# Reading a nanobody interface through its mutants

The target is the zinc finger of an IS204/IS1001/IS1096/IS1165 transposase from Sphingomonas.

Target sequence: MGANTRLDSLSDLIKHKANVKLICPCGRVHIFDAERLNRYALLRSWNTQLEALRYRVRCTECQGRGVRLKATPEPPTLADPFPRTEVEWKRLHRRLRG

Starting nanobody, numbered sequentially along the chain: EVQLVESGGGLVQPGGSLRLSCAASGFTISKFVMSWVRQAPGKGLEWIGTIWSSGTIDYNPSLKSLVTISRDNSKNTLYLQMNSLRAEDTATYYCAALDTKDKFPVEGLMPYWGQGTTVTVSS

Co-folded model of the target and the binder:
């Protein structure tokens, strides 16, 4: 990536085939699939800037607000909370809408 | 085998109070992150608050003065006390749970949900 490439939003990350690395000061690290996170964020009508998204996650160890989000070329961590099938997405969507 | 069952909903007059219960089975609630969430008819989900395994509680700032979350670990039950209820508090109230093994919970994305209990605030 060039020095002028912006990686500030989920759409930027997806465009450049990057994922979201979550880093907690306690040492915990996890990588979310950017496409699935983006789909969920759009379902929730969230601001998809990484700086805004950091307030939508917590660390279960620290329970604090120190989680940082940054772009990574690394693949997603195998266990993540996002739906993987259209059936699962439809179930989630139904729950969110009522 | 994880189950969450809400109860305590019903019809209440404006200004009234109500305590909702969430009985958990298949896990120990002190080892999970537990949340209360509500959904008014035709609206999206609104987060009420979260109790962490440590006992620390985070509230939705807009609801903080109206609600109190607590738990009784010996009864494996989560509670939501609501006061000064208004018509806008009419909703289905859900409890939700997440195992602390999941490192980074995402707001509103919980693997375990109850069926909900309905609260109607009407004069």
């Amino acid at each position: 990536m060039g020095a002028n490439t912006r990686l500030d939003s989920l759409s930027d990350l997806i465009k450049h085939k990057a994922n979201v690395k979550l880093i907690c000061p306690c040492g915990r690290v996890h990588i979310f699939d950017a496409e699935r996170l983006n789909r969920y964020a759009l379902l929730r009508s969230w601001n998809t800037q990484l700086e805004a998204l950091r307030y939508r996650v917590r660390c279960t160890e620290c329970q604090g607000r120190g989680v940082r989000l940054k772009a990574t070329p690394e693949p997603p961590t195998l266990a993540d909370p996002f739906p993987r099938t259209e059936v699962e997405w439809k179930r989630l969507h139904r729950r969110l809408r009522g | 085998e994880v189950q969450l069952v809400e109860s305590g909903g019903g019809l209440v007059q404006p200004g009234g109070s109500l305590r909702l219960s969430c009985a958990a089975s298949g896990f120990t609630i002190s080892k999970f992150v537990m949340s209360w969430v509500r959904q008014a008819p035709g609206k999206g989900l609104e987060w009420i608050g979260t109790i962490w395994s440590s006992g620390t509680i985070d509230y939705n700032p807009s609801l903080k003065s109206l609600v109190t979350i607590s738990r009784d670990n010996s009864k494996n039950t989560l509670y939501l006390q609501m006061n000064s209820l208004r018509a806008e508090d009419t909703a289905t109230y859900y409890c939700a749970a997440l195992d602390t093994k999941d490192k980074f919970p995402v707001e509103g994305l919980m693997p375990y949900w109850g069926q909900g209990t309905t609260v109607t605030v009407s004069s």

All structures and binding changes described here are computed predictions, and none is confirmed by measurement.

## 1. F104W+E107Q

Would F104W+E107Q outcompete the starting nanobody, our first reference? No, it is predicted to lose.

In the reference's CDR3 loop, Phe104 nestles among target residues including Leu22, Cys24, His30 and Val67, while binder Glu107 forms salt bridges with target Arg44 and Arg56. The mutant cannot be placed reliably on the target. An oversized ring or the missing charge could be responsible, but the pairing does not tell us which.

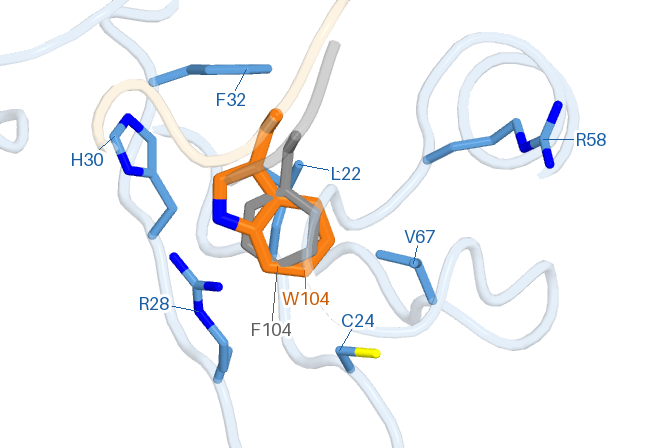
F104W, with the old side chain gray, the new one orange, and target residues including Leu22, His30 and Phe32 blue. Only one of the repeated predictions is pictured each time, with dashes for its possible hydrogen bonds; the description keeps to bonds found in a majority of the models.

## 2. F104I

Does F104I tend to improve or spoil binding? It is predicted to spoil it.

Again the mutant has no dependable binding pose, so its contacts are unknown. Isoleucine is hydrophobic but branched, which suggests that the target pocket around Leu22 and His30 also favors the flat shape of phenylalanine.

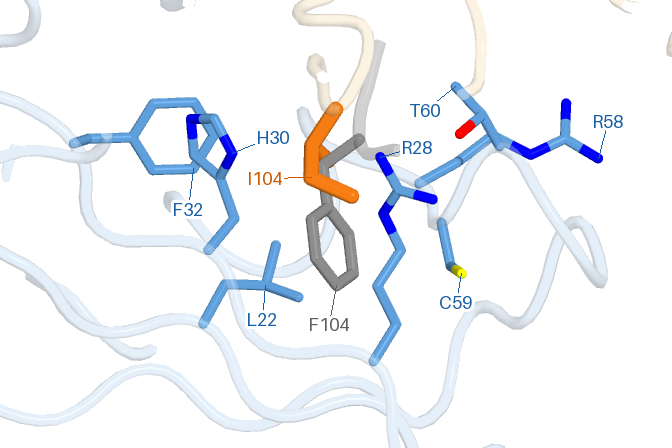
F104I beside target Leu22, His30, Phe32 and Cys59.

## 3. P105L

Is P105L a favorable change? Yes, the predicted gain is large, and this mutant becomes the reference.

Binder Pro105 rests against target Arg58 and Thr60 and shares a backbone hydrogen bond with that arginine. Leucine keeps only the bond, and binder Val106 loses touch with target Phe82, so the contacts do not explain the gain. Removing proline's ring may let the loop's backbone settle more comfortably.

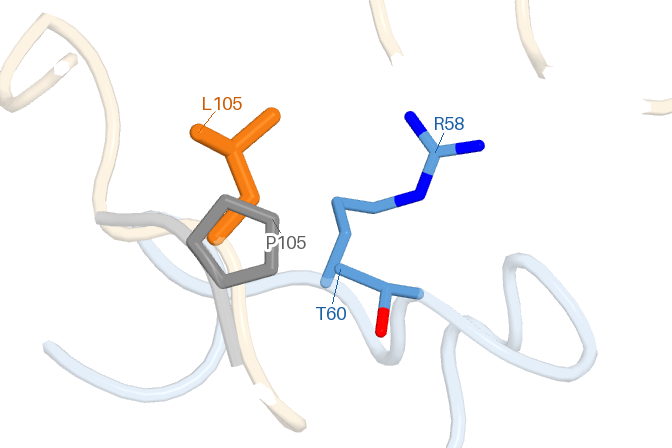
P105L beside target Arg58 and Thr60.

## 4. W52E

Is W52E favorable or unfavorable for binding? The prediction is strongly unfavorable.

Binder Trp52, in CDR2, lies against target Arg58, Thr60 and Gln63. With glutamate, no trustworthy pose emerges. A negative charge near an arginine might look attractive, but it apparently cannot substitute for a broad aromatic surface.

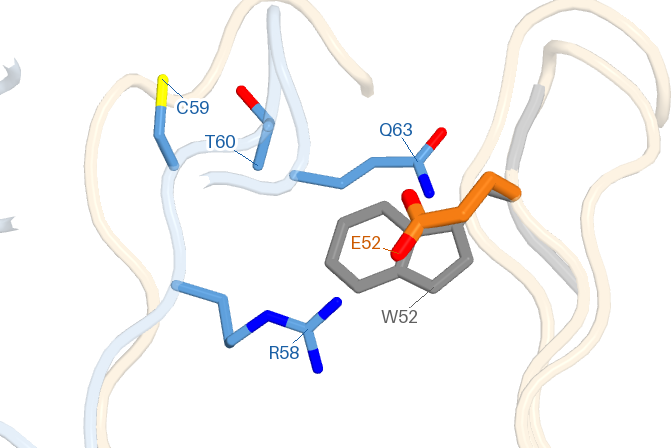
W52E, laid onto the reference's pose, beside target Arg58, Thr60 and Gln63.

## 5. L98P

Does L98P cost us anything? Yes, predicted binding weakens.

Binder Leu98 only grazes target Thr60, and proline makes no lasting contact. Elsewhere, binder Leu105 gains contact with Thr60, but binder Thr100 loses its backbone hydrogen bond to target Arg28, and binder Glu107 its salt bridge to target Arg44. Proline may distort CDR3 from its base.

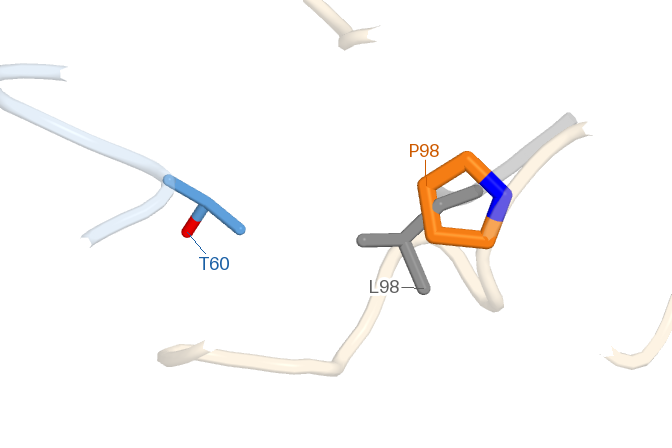
L98P beside target Thr60.

## 6. D102Y

Is binding lost with D102Y? No, it is predicted to improve, and this mutant becomes the reference.

Binder Asp102 offers just a backbone hydrogen bond to target Thr60. With tyrosine, the backbone bonds to target His30 and the residue lies against target Ala79, Asp80 and Pro81. Binder Lys103 and Phe104 also gain contacts with target His30 and Phe32, respectively. The added packing plausibly outweighs a lost hydrogen bond between binder Ser54 and target Gln63.

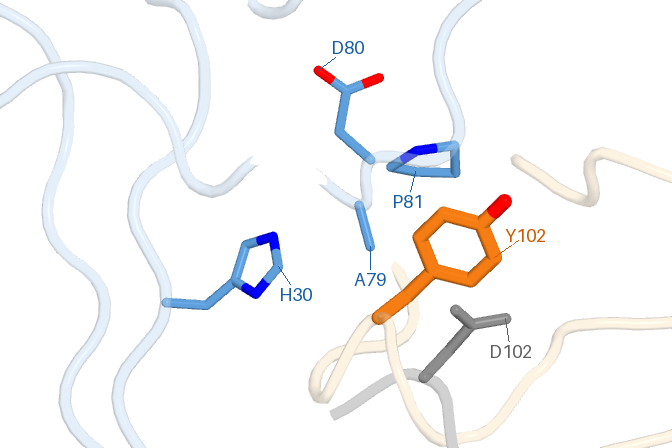
D102Y beside target His30, Ala79, Asp80 and Pro81.

## 7. E107D+L109S

Would E107D+L109S outcompete the reference? No, it is expected to lose.

The shorter binder Asp107 keeps its backbone hydrogen bonds but trades salt bridges with target Arg44 and Arg56 for one with Arg65. Binder Ser109 still touches target Tyr40 and Pro81, yet lacks leucine's contact with Phe82. Either loss of reach could matter, and their effects cannot be separated here.

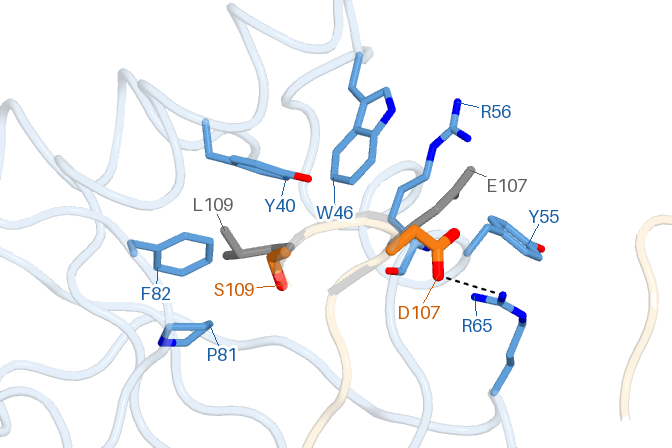
E107D+L109S beside target Tyr40, Arg56, Arg65 and Phe82.

## 8. L109K

Does L109K tend to improve or spoil binding? In the prediction, it spoils it badly.

Binder Leu109 sits against target Tyr40, Pro81 and Phe82. Lysine keeps these contacts, reaches target Leu92 and even hydrogen-bonds to the backbone of Pro81, though binder Thr100 and Tyr102 lose their bonds to target Thr60 and His30. A likely problem is that a charge pays to shed water in such nonpolar surroundings, however many neighbors it touches.

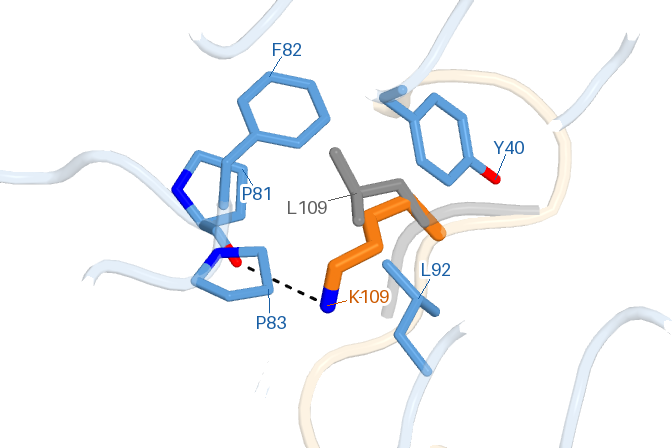
L109K beside target Tyr40, Pro81, Phe82 and Leu92.

## 9. M34S

Is M34S a favorable change? It is predicted to be neutral, so the reference stays.

Neither methionine nor serine at this CDR1 position makes sustained contact with the target, which fits the lack of effect.

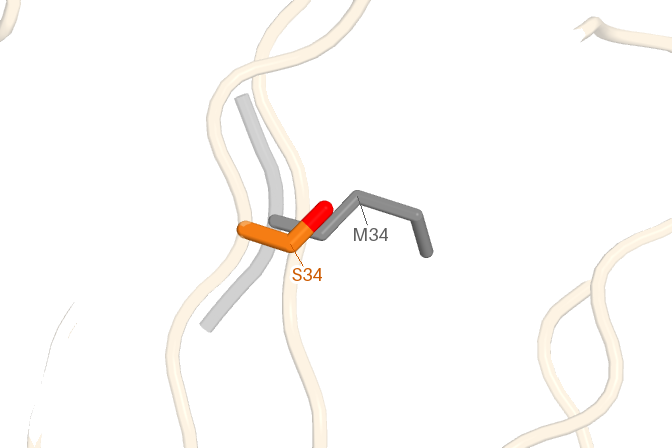
M34S, with no target residue close enough to draw.

## 10. W52L

Is W52L favorable or unfavorable? It is computed to be very unfavorable.

Binder Leu52 still meets target Thr60 and Gln63 but loses tryptophan's contact with Arg58. Binder Thr100 also lets go of target Thr60. Arginine often lies well against a wide aromatic face, which a smaller aliphatic side chain probably cannot imitate.

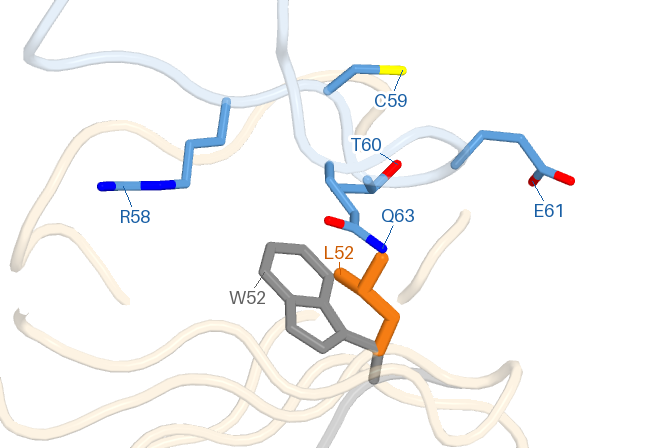
W52L beside target Arg58, Thr60 and Gln63.

## 11. S54I+F104S

Does S54I+F104S cost us anything? Yes, a great deal of predicted binding is lost.

Binder Ile54 rests on target Gln63, which serine only brushes. Binder Ser104, however, retains only target His30 and Phe32, giving up contacts that include Leu22, Cys24, Cys59 and Val67. The emptied pocket is the likelier cause, although neither replacement is tested alone.

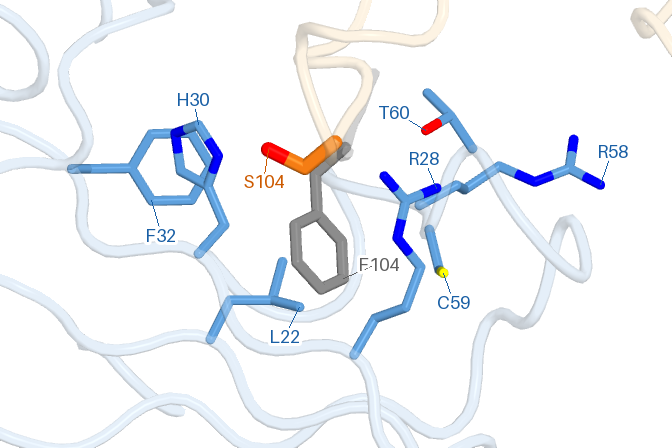
F104S beside target Leu22, His30, Phe32 and Cys59.

## 12. W52H

Is binding lost with W52H? Yes, predicted binding declines sharply.

Of tryptophan's target partners, histidine keeps Gln63 and loses Arg58 and Thr60. As with leucine, binder Thr100 also parts from target Thr60. A small, polar aromatic ring seems insufficient, pointing to the size of tryptophan's face as the useful property.

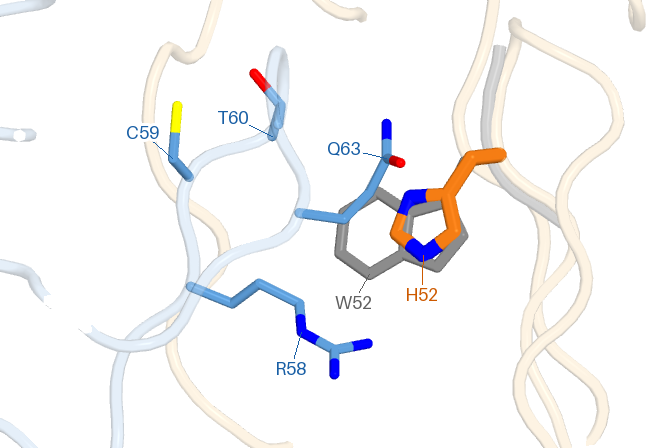
W52H beside target Arg58, Thr60 and Gln63.

## 13. K103G+V106I

Would K103G+V106I outcompete the reference? Yes, it is predicted to, and both replacements carry forward in the new reference.

Binder Gly103 gives up lysine's contacts with target Arg28, Val29 and His30 but preserves the backbone hydrogen bonds to Thr60. Binder Ile106 keeps valine's contacts with target Phe32, Tyr40 and Trp46 and adds Leu37 and Phe82. Isoleucine may fill this hydrophobic hollow better, and glycine may ease the loop's turn, but neither can take sole credit.

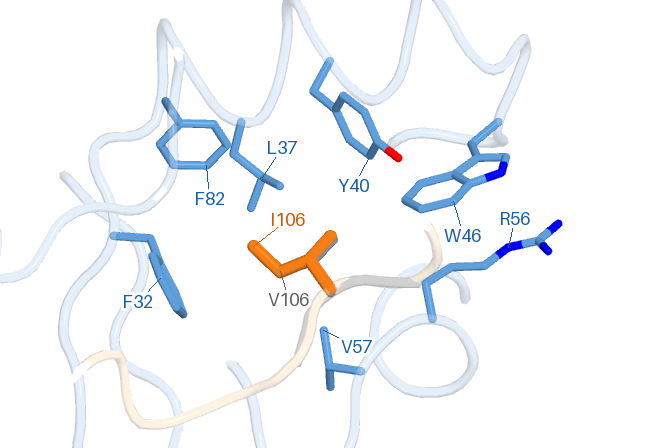
V106I among target Phe32, Leu37, Tyr40, Trp46 and Phe82.

## 14. T56N

Does T56N tend to improve or spoil binding? By the prediction it seems to do neither, and it is not kept.

Binder Thr56 scarcely reaches target Gln63, whereas asparagine hydrogen-bonds to it. Such a bond may gain little because both partners could otherwise bond to water.

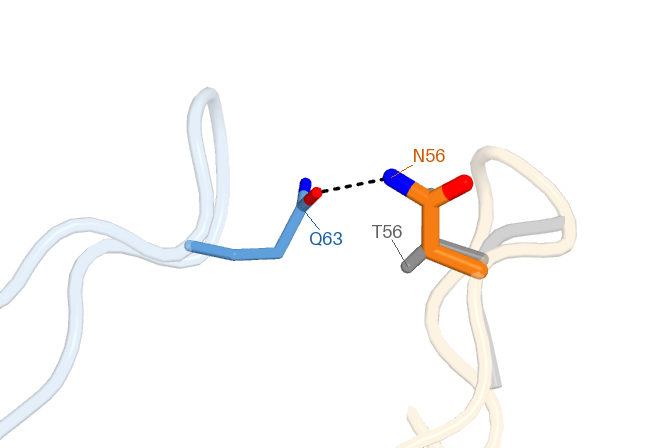
T56N beside target Gln63.

## 15. K31T

Is K31T a favorable change? It is computed to be neither helpful nor harmful, and the reference stands.

Binder position 31, in CDR1, has no persistent target partner with either side chain, so its charge appears to matter little.

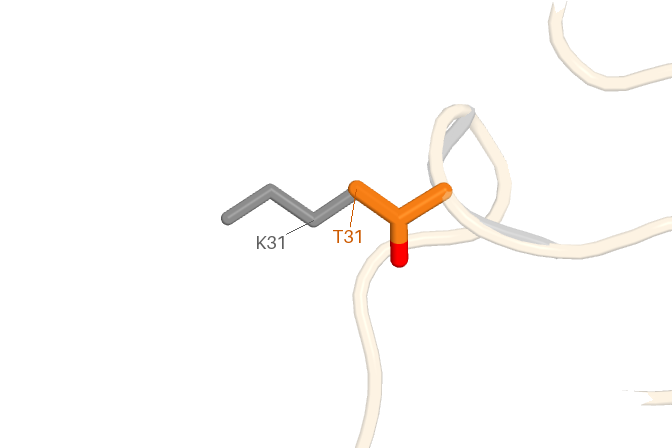
K31T, with no target residue near enough to show.

## 16. S53A

Is S53A favorable or unfavorable? Neither, as the prediction looks neutral, and serine stays.

Binder Ser53 makes only glancing contact with target Thr60, and alanine has no stable contact. The hydroxyl seems to contribute little, even right beside the sensitive binder Trp52.

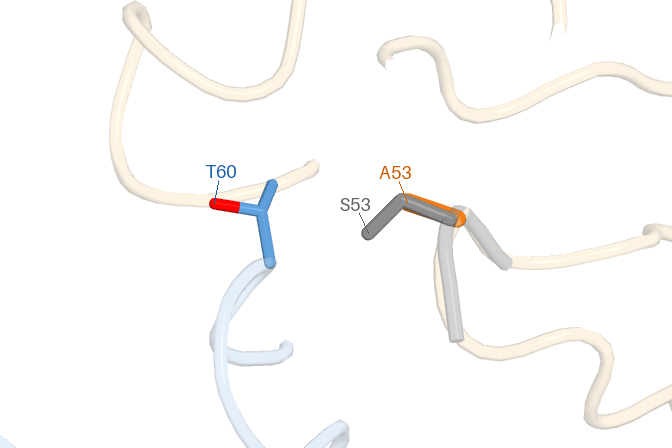
S53A beside target Thr60.

## 17. G103M+F104E

Does G103M+F104E cost us anything? Yes, the predicted loss is large.

Binder Met103 reaches target Asp80 and Pro81 but loses glycine's backbone-to-backbone bond with Thr60. Binder Glu104 keeps only target Leu22, Phe32 and Cys59 from phenylalanine's pocket. Burying a carboxylate there is probably costly, although methionine may share the blame.

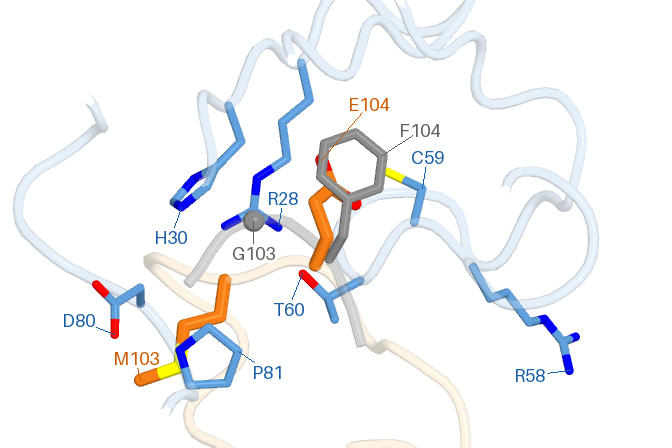
G103M+F104E beside target His30, Cys59, Thr60, Asp80 and Pro81.

## 18. Y102F+F104L

Is binding lost with Y102F+F104L? Yes, it is predicted to decline.

Binder Phe102 still covers target Ala79, Asp80 and Pro81, but the backbone hydrogen bond to target His30 disappears. Binder Leu104 touches target Leu22, Phe32 and Val57 while losing others, including Cys24, His30 and Val67. Poorer pocket filling would agree with F104I, though either replacement could contribute.

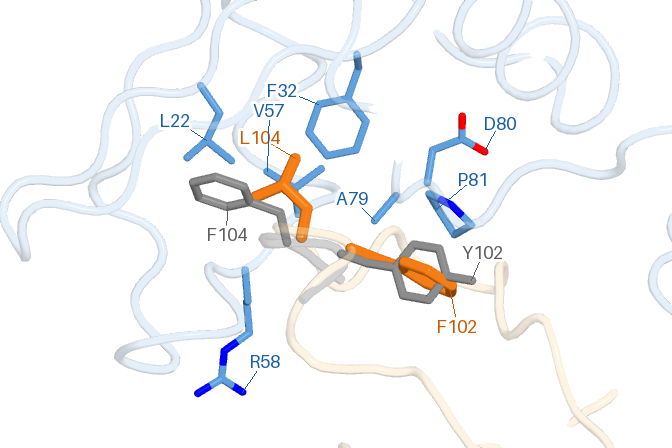
Y102F+F104L beside target Leu22, Phe32, Val57, Ala79 and Pro81.

## 19. L105Y

Would L105Y outcompete the reference? Probably not, since they are predicted to be evenly matched, and leucine stays.

Both residues contact target Arg58 through a backbone hydrogen bond alone. Binder Glu107 loses its salt bridge to target Arg44 without evident cost. That such different side chains fare alike suggests the earlier gain at position 105 comes from removing proline.

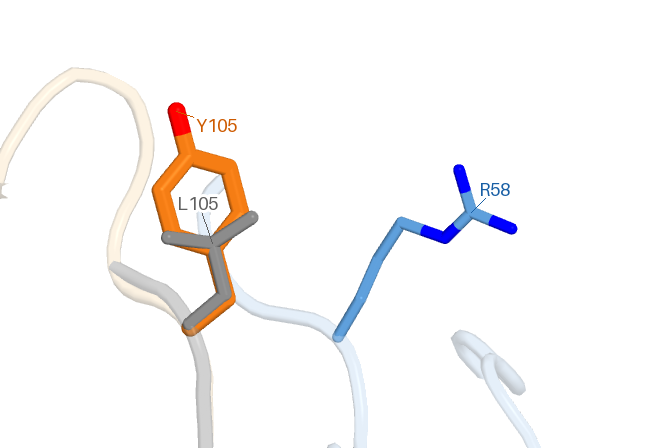
L105Y beside target Arg58.

## The resulting design

The best design carries D102Y+K103G+P105L+V106I, all in CDR3. It is predicted to bind far better than the starting nanobody, and its interface is modelled with confidence.

Its sequence: EVQLVESGGGLVQPGGSLRLSCAASGFTISKFVMSWVRQAPGKGLEWIGTIWSSGTIDYNPSLKSLVTISRDNSKNTLYLQMNSLRAEDTATYYCAALDTKYGFLIEGLMPYWGQGTTVTVSS

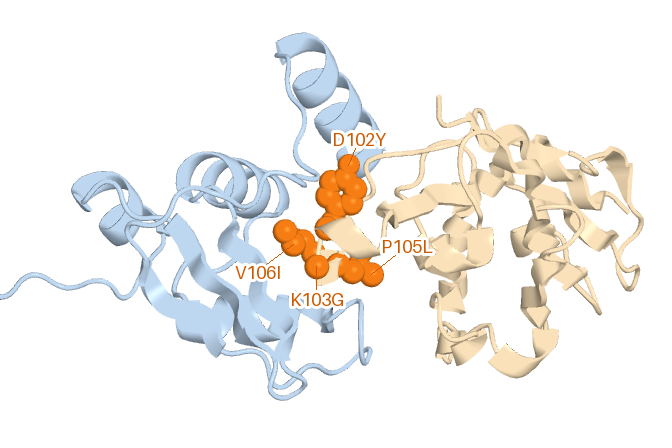
The whole complex, with the target pale blue, the binder pale orange and the side chains that differ from the start as orange spheres.

## What this target wants from a binder

The predictions favor two aromatic anchors on the binder. Phe104 fills the target pocket lined by Leu22, Cys24, His30, Phe32 and Val67, and every mutant that changes it fares worse, though only F104I isolates the position. Trp52 covers target Arg58, Thr60 and Gln63, where glutamate, leucine and histidine all fall far short.

Around these anchors, the predictions favor binder Tyr102 against target Ala79 to Pro81, and a nonpolar binder Leu109 against target Tyr40, Pro81 and Phe82. Binder Ile106, favored together with Gly103, reaches into the hollow by target Leu37 and Trp46. Binder Glu107 pairs with target Arg44 and Arg56 and seems worth keeping, although it is only ever changed alongside another residue. Binder position 105 works through its backbone and accepts leucine or tyrosine.

The replacements tried at binder positions 31, 34, 53 and 56 make little predicted difference. The predictions argue against proline at 98 or 105, a smaller residue at 52, and small polar or charged side chains at 104 or 109.